# Reading an antibody interface, mutant by mutant

The target is a cyclodeaminase/cyclohydrolase domain-containing protein from Acidiplasma, and the binder is an antibody Fv. Every structure and outcome here is a computational prediction, untested by experiment.

Target sequence: MEIDEYINNLKSDSAAPGGGSASALTSIFSASLNSMASLLSLKKEKLRENYGKYNNIVLQSNKIIDDLKSLMNEDEKNFMDIMDALRISRNDKNRPNKINYAVKKSIITSWKIAIRSLINLENAVYLLYNGNKNLVTDDITSAYMAYSSINASLGNIAINLGIYKGSEYIFTEKLKIKLFYEESLRIFGMAESYEKDIFKAL

Starting design: VH: QVQLVESGGGVVQPGRSLRLSCAASGFLSFASDNHWVRQAPGKGLEWVAVIEFEFDEKYYADSVKGRFTISRDNSKNTLYLQMNSLRAEDTAVYYCARQDQAFPDSDNALDIWGQGTMVTVSS VL: DIQMTQSPSTLSASVGDRVTITCRASQSISDYLAWYQQKPGKAPKLLIYKASTRQSGVPLRFSGSGSGTEFTLTISSLQPDDFATYYCQQGKSPPTFGQGTKVEIK

Here is the predicted structure of the unmutated complex.
């Protein structure tokens, strides 16, 4: 898909692509920046003791990009499946179970996006502290993009939990959201700490 | 650093119960598939159980079905193996192991292992 | 369940030798195969996954090949650190392991 076509569809009144798709694409950009920063760090002989890590980040980033492309499409389909389930007749005995299945499938997809985005954030922070210093702003940009995708994904999970019927599952997922949010905030705080030190040196 | 640490092993009599714990650090345990693998003294590796990320599905080896229960406590980032009706053939070192959801695709390769905890079932 | 058969059970070799360990599955597992190294008193360590992909930090002298039912782990030039027991594991169904191959240095 051409970028102009995606933008035109995203800004239009069509049901897809939407915010979940855009968040996954934002995380793809984060992984792409991590790959770029790693490849350019491999060109610095002074950093050679870290080359193993840079090569791993390149491999991870390529895998994550491919996964996120699939998850981007899966998220759009899951949204449609929830809408279809909500249109089932209220007299249908299977309606509650079909809604719960569609919602749970969407929540799992959003978790997969969040998990990959957390890896992107970790890698961006590693590169910021231990990588090629000419790429500091690219590493910071990557961290912001990854953190943004994490928060969007957690928001999507929370909204879908409002549709789900089952208090035990809801309780368990809210705890997961809290724990994941706290971990992502801790890691992102390292990027903020580095950025604040740059501003102080001005 | 990413780490798994087992605990709760010991010496027990046949027919008794024991609960093993596996504490995870450096990653969120619920974001991966979590396995138990055991090794009898002088023997090879035997897979025991898994709790999957997807749908929290649980699977067991035939040798332990109905006697062992895998679970996790997300607030403690800890995996458990409840072992009931223990038999002499359950004597082994028990390892917990991680299958990372972002890396190796669906092939059940186990990239992080704990150091193991010994369970001895003897009268 | 899918049974995994390793050969040989024990192998004696000198430093610098090329070492080959084979693993056979009772039915096709495509490329869903992993190799592990285990030293006495230690946990297993993942070497190879997806039949041929090296895990991060594993020396280049380790390589894996095969698909379907026949798989091979090769150590191109044996080092003192490589004497250990090696296990294959299929990942297509509930995991099962081969019985192990002990590599001893002459």
């Amino acid at each position: 898909m051409e970028i102009d076509e995606y933008i035109n569809n995203l800004k239009s009144d069509s049901a897809a692509p939407g915010g979940g798709s855009a968040s996954a694409l934002t995380s793809i950009f984060s992984a792409s920046l991590n790959s770029m920063a790693s490849l350019l760090s491999l060109k610095k002989e002074k950093l050679r003791e870290n080359y193993g890590k840079y090569n791993n980040i390149v491999l991870q980033s390529n895998k994550i990009i491919d996964d996120l492309k699939s998850l981007m499409n899966e998220d759009e389909k899951n949204f449609m499946d929830i809408m279809d389930a909500l249109r089932i007749s209220r007299n249908d005995k299977n309606r509650p179970n079909k809604i719960n299945y569609a919602v749970k499938k969407s929540i799992i997809t959003s978790w997969k996006i969040a998990i990959r985005s957390l890896i992107n954030l970790e890698n961006a922070v590693y590169l910021l502290y231990n990588g090629n210093k000419n790429l500091v702003t690219d590493d910071i940009t990557s961290a912001y993009m990854a953190y943004s995708s994490i928060n969007a994904s957690l928001g999507n999970i929370a909204i879908n939990l409002g549709i789900y019927k089952g208090s035990e599952y809801i309780f368990t997922e809210k705890l997961k959201i809290k724990l994941f949010y706290e971990e992502s905030l801790r890691i992102f705080g390292m990027a903020e700490s580095y950025e604040k030190d740059i501003f102080k040196a001005l | 650093q990413v780490q798994l640490v087992e605990s709760g092993g010991g010496v027990v009599q046949p027919g008794r119960s024991l609960r093993l714990s596996c504490a995870a650090s450096g990653f969120l345990s619920f974001a991966s598939d979590n396995h138990w693998v055991r090794q009898a003294p002088g023997k090879g590796l035997e897979w025991v159980a898994v709790i999957e990320f997807e749908f929290d599905e649980k699977y067991y080896a035939d040798s332990v079905k109905g006697r062992f229960t895998i679970s996790r406590d997300n607030s403690k980032n800890t995996l458990y193996l409840q072992m009931n009706s223990l038999r002499a053939e359950d004597t082994a070192v028990y390892y917990c192991a991680r299958q990372d959801q972002a890396f190796p695709d669906s092939d059940n390769a186990l990239d992080i292992w704990g150091q193991g905890t010994m369970v001895t079932v003897s009268s | 369940d899918i049974q995994m058969t390793q050969s040989p059970s024990t192998l004696s070799a000198s430093v610098g030798d090329r070492v080959t360990i084979t693993c056979r599955a009772s039915q096709s597992i495509s490329d869903y195969l992993a190799w592990y190294q285990q030293k006495p008193g230690k946990a297993p360590k993942l070497l190879i996954y997806k039949a041929s992909t090296r895990q991060s930090g594993v020396p280049l002298r380790f390589s894996g090949s095969g698909s379907g039912t026949e798989f091979t782990l090769t150590i191109s030039s044996l080092q003192p650190d490589d004497f250990a027991t090696y296990y294959c594991q299929q990942g297509k169904s509930p995991p099962t392991f081969g019985q192990g191959t002990k590599v001893e240095i002459k």

Residues are numbered sequentially along each chain, without an antibody numbering scheme.

The starting design rests its heavy-chain loops on a helical face of the target. In CDR-H1, Leu28, Phe30 and Ala31 cover a patch that includes target Trp111, Ile115 and Phe180. In CDR-H2, Phe53 and Phe55 lie along target Lys104 to Ile115, while Glu54 pairs with target Lys112. CDR-H3 reaches the more polar surface around target Gln60, Lys63 and Arg116.

## CDR-H1 and the other contact loops

Heavy-chain Leu28 rests against target Phe180 and Glu183, and heavy-chain Phe30 against target Trp111, Lys176 and Phe180. Where does heavy-chain L28F+F30A land relative to the starting design?

Prediction: far below it. No reliable binding pose emerges. Alanine cannot fill the space of a phenyl ring, a plausible cause, though the mutations are not tested separately.

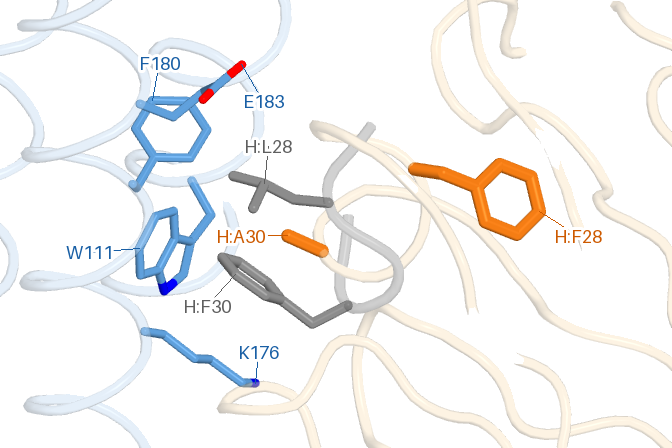
Heavy-chain L28F+F30A overlaid on the earlier pose near target Trp111 and Phe180, with old side chains gray, new ones orange and target residues blue. Here and below, any dashes link polar atoms that lie close in one sampled model; a bond that most other predictions lack is treated as absent in the text.

Heavy-chain L28G+F55Y+D105G alters Leu28, on target Phe180 and Glu183; Phe55, on target Lys104 and Ile108; and Asp105, salt-bridged to target Lys63. Would this make a poorer binder?

Prediction: yes, a much poorer one. The antibody finds no convincing placement. The glycines remove a hydrophobic side chain and a charge, and may also make their loops floppier.

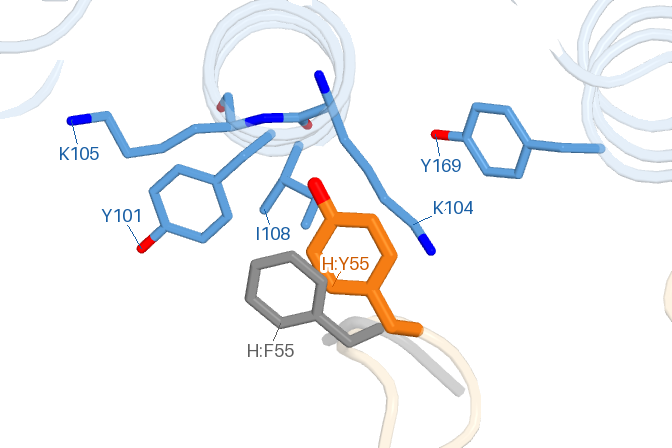
Heavy-chain F55Y overlaid on the earlier pose near target Lys104 and Ile108.

Heavy-chain Phe55 lies on target Lys104 and Ile108, heavy-chain Phe103 meets target Gln60, and light-chain Ser56 grazes target Asn56. Does heavy-chain F55Y+F103M with light-chain S56R tend to improve or spoil binding?

Prediction: it seems to do neither. Tyr55 keeps the old contacts, Met103 has no lasting partner, and light-chain Arg56 settles against target Asn56. Tyrosine looks tolerable here, which casts suspicion on the previous mutant's glycines.

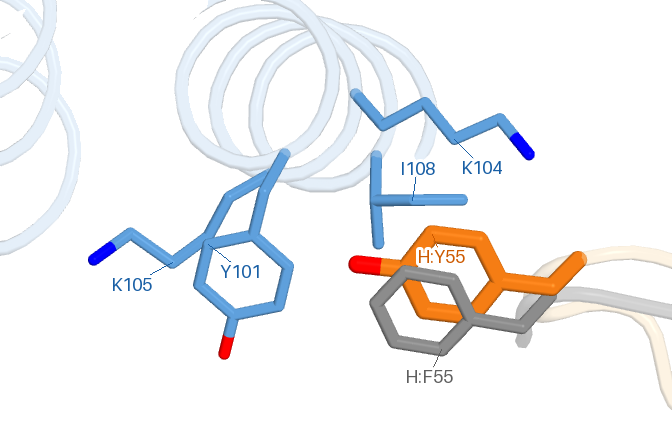
Heavy-chain F55Y beside target Tyr101, Lys104 and Ile108.

Heavy-chain Phe30 sits against target Trp111, Lys176 and Phe180. Heavy-chain Ala102 only brushes target Lys63, Asp67, Arg116 and Ile119, as light-chain Ser56 does target Asn56. Is binding preserved with heavy-chain F30P+A102P and light-chain S56A?

Prediction: no, it is greatly reduced. The pose becomes uncertain. Losing the Phe30 ring is again a suspect, but either proline could also distort its loop.

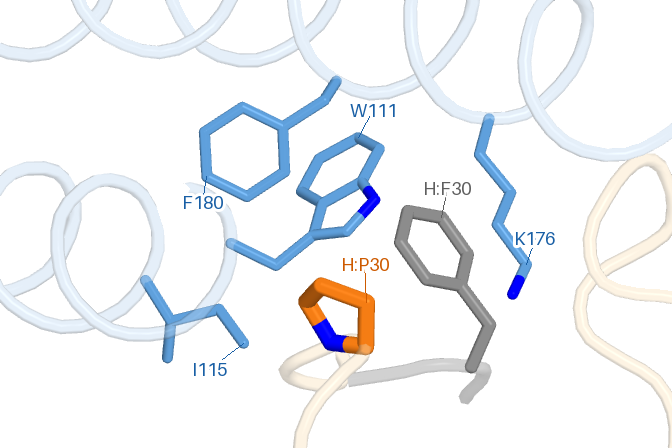
Heavy-chain F30P overlaid on the earlier pose near target Trp111 and Phe180.

## CDR-H3 and CDR-H2 along the helices

The backbone of heavy-chain Gln101 hydrogen-bonds to target Arg116, heavy-chain Phe103 touches target Gln60, and light-chain Ser93 has no regular partner. Does heavy-chain Q101I+F103S with light-chain S93G sacrifice binding strength?

Prediction: no, strength is preserved. Ile101 retains the hydrogen bond, which needs no particular side chain. Ser103 only skims the target and light-chain Gly93 stays clear, suggesting that Phe103 contributes little at this stage.

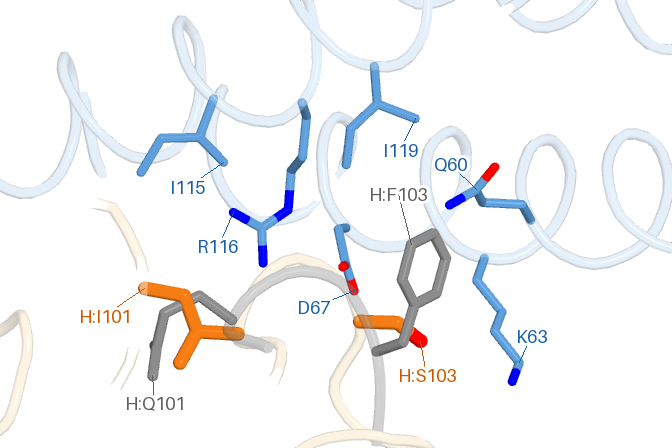
Heavy-chain Q101I+F103S near target Gln60, Lys63 and Arg116.

Heavy-chain Phe53 covers target Trp111 and Ile115, while heavy-chain Phe103 leans on target Gln60. What is the verdict on heavy-chain F53L+F103W: tighter, looser or the same?

Prediction: looser. Leu53 keeps Ile115 but loses Trp111, and Trp103 merely grazes target Lys63. Position 103 has already tolerated substitutions, so the lost aromatic contact at 53 is the likelier cause, although tryptophan's bulk may contribute.

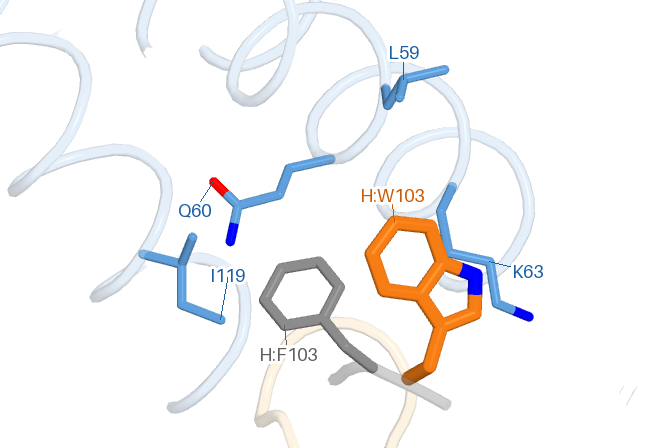
Heavy-chain F103W near target Leu59, Gln60 and Lys63.

Heavy-chain Gln101 offers its backbone to target Arg116, and heavy-chain Ala102 hovers near target Lys63, Asp67, Arg116 and Ile119. Where does heavy-chain Q101Y+A102T land against the starting design, still the best so far?

Prediction: on par. Tyr101 lies against target Ile115 and Ile119, and Thr102 also reaches Ile119, but the hydrogen bond disappears. The gains and the loss may cancel.

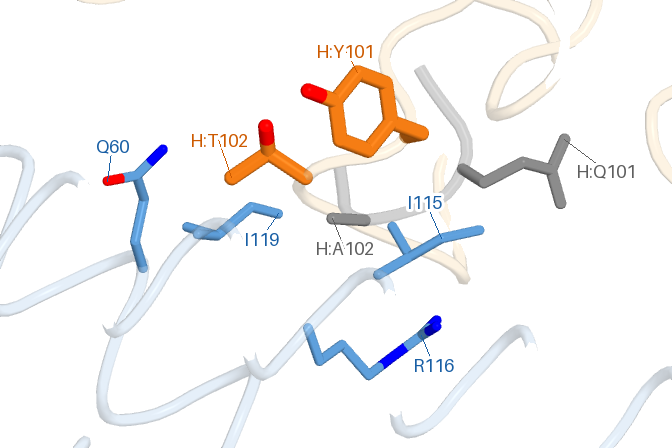
Heavy-chain Q101Y+A102T near target Ile115, Arg116 and Ile119.

Heavy-chain Phe55 contacts target Lys104 and Ile108, while heavy-chain Ala102 falls just short of the surface around target Lys63 and Ile119. Suppose heavy-chain F55W+A102L were present. Would the antibody bind more poorly?

Prediction: no, it binds better. Trp55 extends to target Tyr101. Leu102 nestles among target Gln60, Lys63, Ile64 and Ile119, and its backbone hydrogen-bonds to Lys63. Both larger side chains probably bury more nonpolar surface, so the credit cannot be divided. This mutant becomes the best design so far.

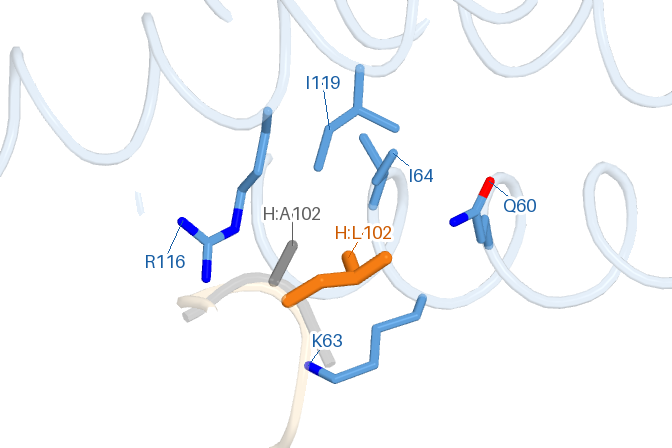
Heavy-chain A102L among target Gln60, Lys63, Ile64 and Ile119.

Heavy-chain Phe53 now spans target Trp111, Lys112 and Ile115, and heavy-chain Leu102 sits between target Gln60, Lys63, Ile64 and Ile119. Does heavy-chain F53N+L102E tend to improve or spoil binding?

Prediction: it tends to spoil it badly. Asn53 scarcely reaches Ile115, and Glu102 keeps only Ile119, losing the backbone bond to Lys63. Heavy-chain Leu28 picks up target Leu179, but polar side chains seem poorly suited to these largely greasy sites.

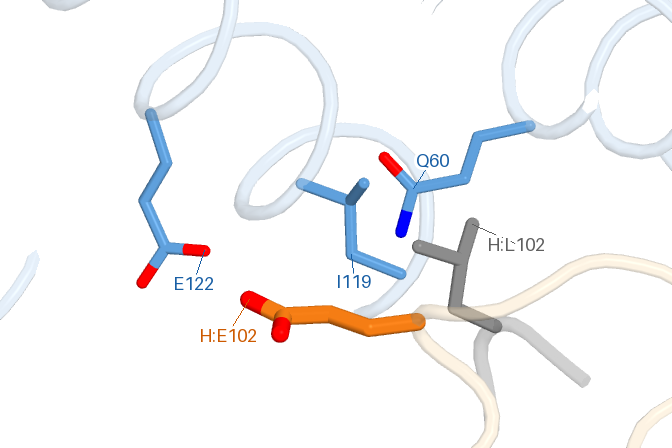
Heavy-chain L102E near target Gln60, Ile119 and Glu122, with the earlier binder overlaid on the new pose.

## The Phe180 patch and the CDR-H3 loop

In the best design so far, heavy-chain Leu28 touches target Phe180, and heavy-chain Phe30 contacts target Trp111, Lys176, Leu179 and Phe180. Is binding preserved in heavy-chain L28Y+F30Q?

Prediction: no, it drops sharply. No dependable pose is found. Both mutations bring polar groups to a mostly hydrophobic patch, and glutamine probably cannot replace the flat face of a ring.

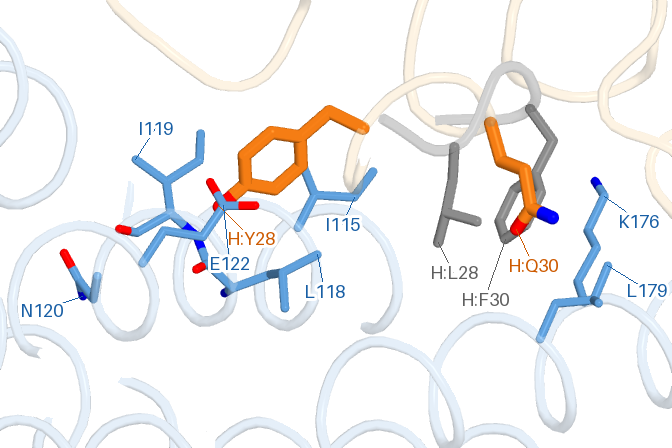
Heavy-chain L28Y+F30Q overlaid on the earlier pose near target Ile115, Lys176 and Leu179.

Heavy-chain Leu28 rests on target Phe180, whereas heavy-chain Pro104 makes no consistent contact. Does heavy-chain L28F+P104L sacrifice binding strength?

Prediction: no, strength improves. Phe28 spreads across target Leu179, Phe180 and Glu183. Leu104 stays off the target, and heavy-chain Leu102 lets go of target Ile119. The broader ring is the visible gain, though removing proline could help by reshaping CDR-H3. The result also points to F30A as the first mutant's problem. Both mutations carry forward.

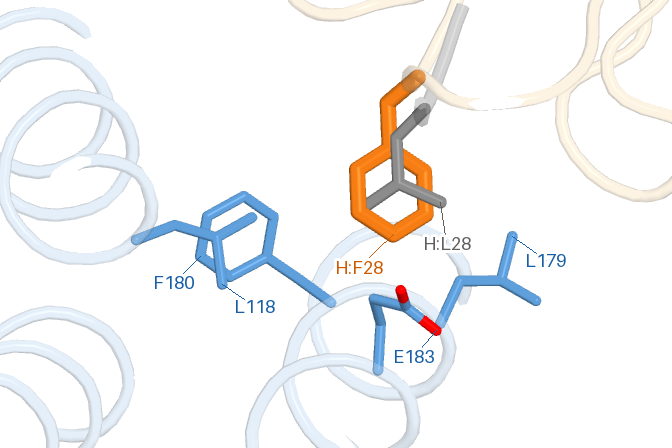
Heavy-chain L28F against target Leu179, Phe180 and Glu183.

Heavy-chain Phe28 covers target Leu179, Phe180 and Glu183, alongside heavy-chain Phe30 on target Trp111, Lys176 and Phe180. Is heavy-chain F28Y+F30L tighter, looser or the same?

Prediction: much looser. The antibody shifts, moving Tyr28 to target Ile119 and leaving Leu30 only brushing Leu179. Heavy-chain Phe27 takes over Phe180, while heavy-chain Leu102 regains Ile119 and Phe53 loses target Lys112. Hydrophobicity alone may not suffice at 30, though the new hydroxyl at 28 could share the blame.

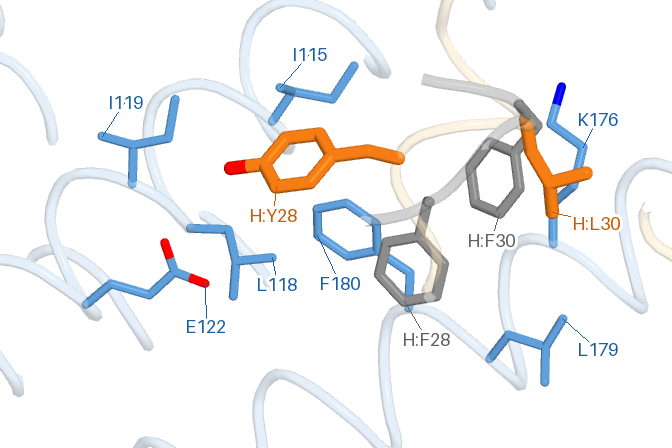
Heavy-chain F28Y+F30L near target Ile119, Leu179 and Phe180.

Heavy-chain Ala109 and Leu110 lie in CDR-H3 without sustained target contact. Where does heavy-chain A109N+L110F land relative to the best design so far?

Prediction: on par. Neither new side chain engages the target, but nearby contacts change. Heavy-chain Asp100 pairs with target Lys63, Leu102 reaches target Ile119, and Leu104 meets target Asp67. Meanwhile heavy-chain Leu102 loses its hydrogen bond, and Phe103 leaves target Leu59 and Gln60. These indirect trades apparently balance.

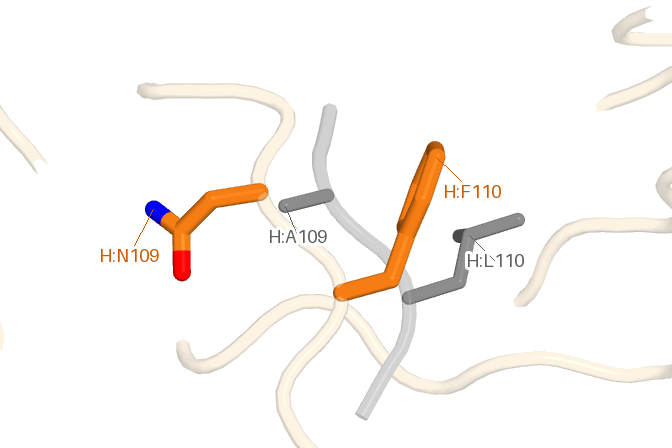
Heavy-chain A109N+L110F, with no target residue close enough to show.

Heavy-chain Phe30 fits against target Trp111, Lys176 and Phe180. Heavy-chain Leu102 contacts target Gln60, Lys63 and Ile64, with a backbone bond to Lys63. Would heavy-chain F30Y+L102F make a poorer binder?

Prediction: yes, a far poorer one. Tyr30 hydrogen-bonds to the backbone of Lys176 but loses Phe180. Phe102 moves over to target Arg116 and Ile119, its backbone now bonding to Arg116, and heavy-chain Phe103 loses target Leu59. Both sites may be sensitive to shape, so even conservative enlargements can displace useful contacts.

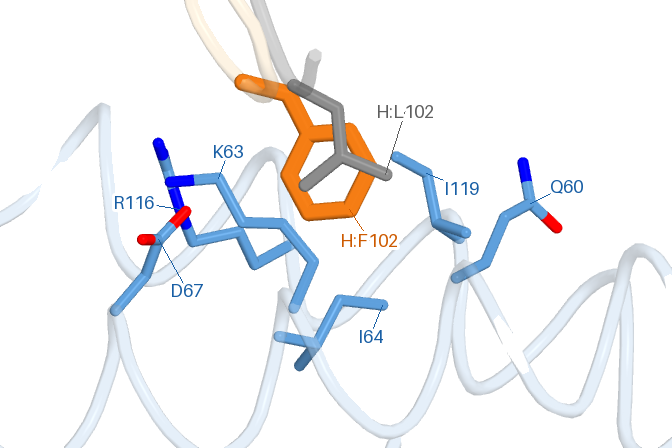
Heavy-chain L102F near target Lys63, Ile64, Arg116 and Ile119.

## Ile115 and the charged edges

Heavy-chain Ser29 has no stable contact, heavy-chain Ala31 sits on target Ile115, and heavy-chain Gln101 now only grazes target Arg116. Does heavy-chain S29V+A31T+Q101P tend to improve or spoil binding?

Prediction: it tends to improve it. Thr31 keeps Ile115, while Val29 remains out of contact. Pro101 joins Thr31 on Ile115 and restores the backbone bond to Arg116. Heavy-chain Leu102 adds target Arg116 and Ile119, and Asp105 forms a salt bridge with Arg116. Proline may hold the loop in a favorable shape, but no mutation is isolated. All three are kept.

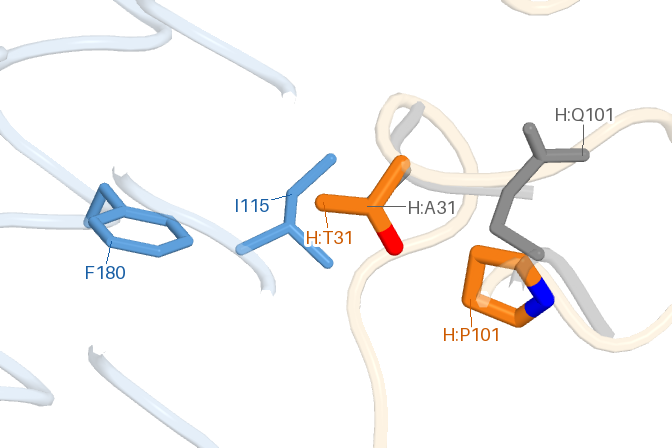
Heavy-chain A31T+Q101P with target Ile115 and Phe180.

Heavy-chain Phe30 remains on target Trp111, Lys176 and Phe180. Heavy-chain Asp105 pairs with target Arg116 but lies near the like-charged target Asp67. Is binding preserved in heavy-chain F30I+D105R?

Prediction: no, it is severely reduced. The complex has no trustworthy pose. Arginine might suit Asp67, but it would repel Arg116, and branched isoleucine is probably a poor substitute for the ring at 30.

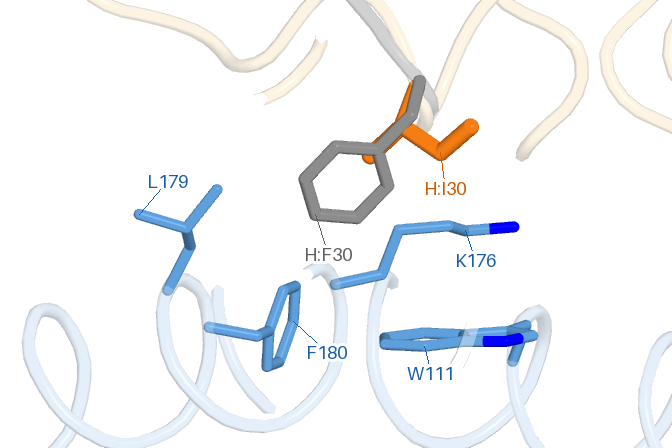
Heavy-chain F30I overlaid on the earlier pose near target Trp111, Lys176 and Phe180.

Heavy-chain Glu54 touches target Ile108 and salt-bridges to Lys112. Heavy-chain Trp55 covers target Tyr101, Lys104, Lys105 and Ile108, and heavy-chain Phe103 meets target Leu59, Gln60 and Lys63. Does heavy-chain E54Y+W55Y+F103Q sacrifice binding strength?

Prediction: yes, a great deal. Tyr54 keeps its neighbors but trades the salt bridge for a hydrogen bond. Tyr55 retains only Lys104, and Gln103 hardly engages. Heavy-chain Leu102 gains a backbone bond to target Arg116 but loses Gln60, and heavy-chain Asp105 leaves both Arg116 and Asp67. Tyr55 was tolerated earlier in place of phenylalanine, so the drop may reflect losing tryptophan's reach together with the charge pairs.

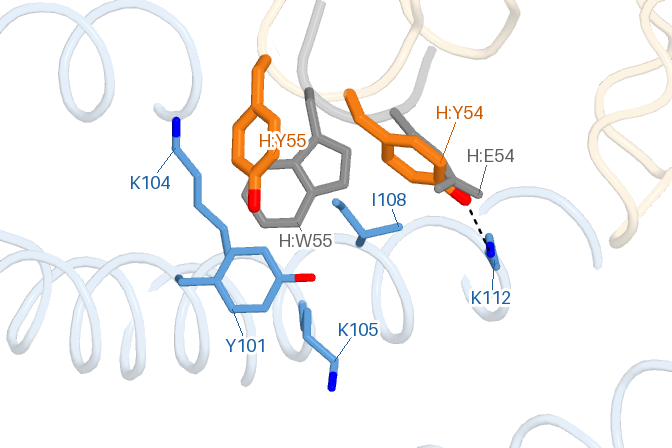
Heavy-chain E54Y+W55Y near target Lys104, Ile108 and Lys112.

## The whole interface

The overall best design carries heavy-chain L28F+S29V+A31T+F55W+Q101P+A102L+P104L, with the light chain unchanged. It is predicted to bind far better than the starting design, and its modelled interface is confident.

Final design: VH: QVQLVESGGGVVQPGRSLRLSCAASGFFVFTSDNHWVRQAPGKGLEWVAVIEFEWDEKYYADSVKGRFTISRDNSKNTLYLQMNSLRAEDTAVYYCARQDPLFLDSDNALDIWGQGTMVTVSS VL: DIQMTQSPSTLSASVGDRVTITCRASQSISDYLAWYQQKPGKAPKLLIYKASTRQSGVPLRFSGSGSGTEFTLTISSLQPDDFATYYCQQGKSPPTFGQGTKVEIK

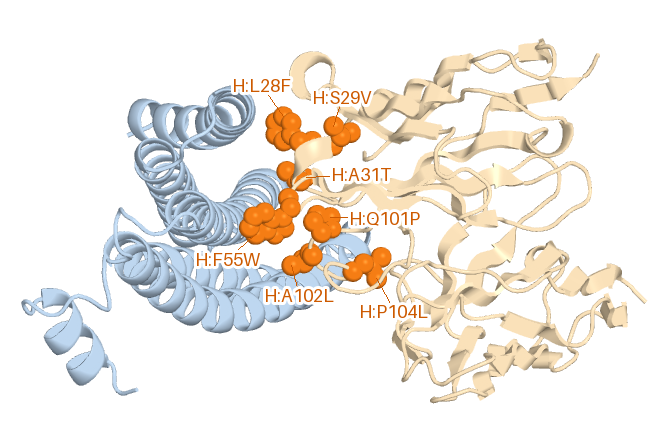
The final complex, with the target pale blue, the binder pale orange and side chains that differ from the start as orange spheres.

The predictions favor a row of heavy-chain aromatics: Phe28 on target Leu179 and Phe180, Phe30 between target Trp111 and Phe180, Phe53 over target Trp111 and Ile115, and Trp55 reaching from target Ile108 to Tyr101. Phe30 appears least negotiable, since every mutant replacing it fares far worse, though always alongside other mutations.

In heavy-chain CDR-H3, they favor a medium-sized hydrophobe, Leu102, between target Ile64 and Ile119, next to a Pro101 whose backbone bonds to target Arg116. Compact heavy-chain Thr31 fits against target Ile115. At the edges, they favor keeping heavy-chain Glu54 and Asp105, the acidic partners of target Lys112 and Arg116. Heavy-chain position 103 looks more forgiving, at least in the starting design.

The computed outcomes argue against giving up the rings at heavy-chain 30 and 53, placing glycine or tyrosine at 28, putting a charge or a bulky ring at 102, or removing those acidic partners.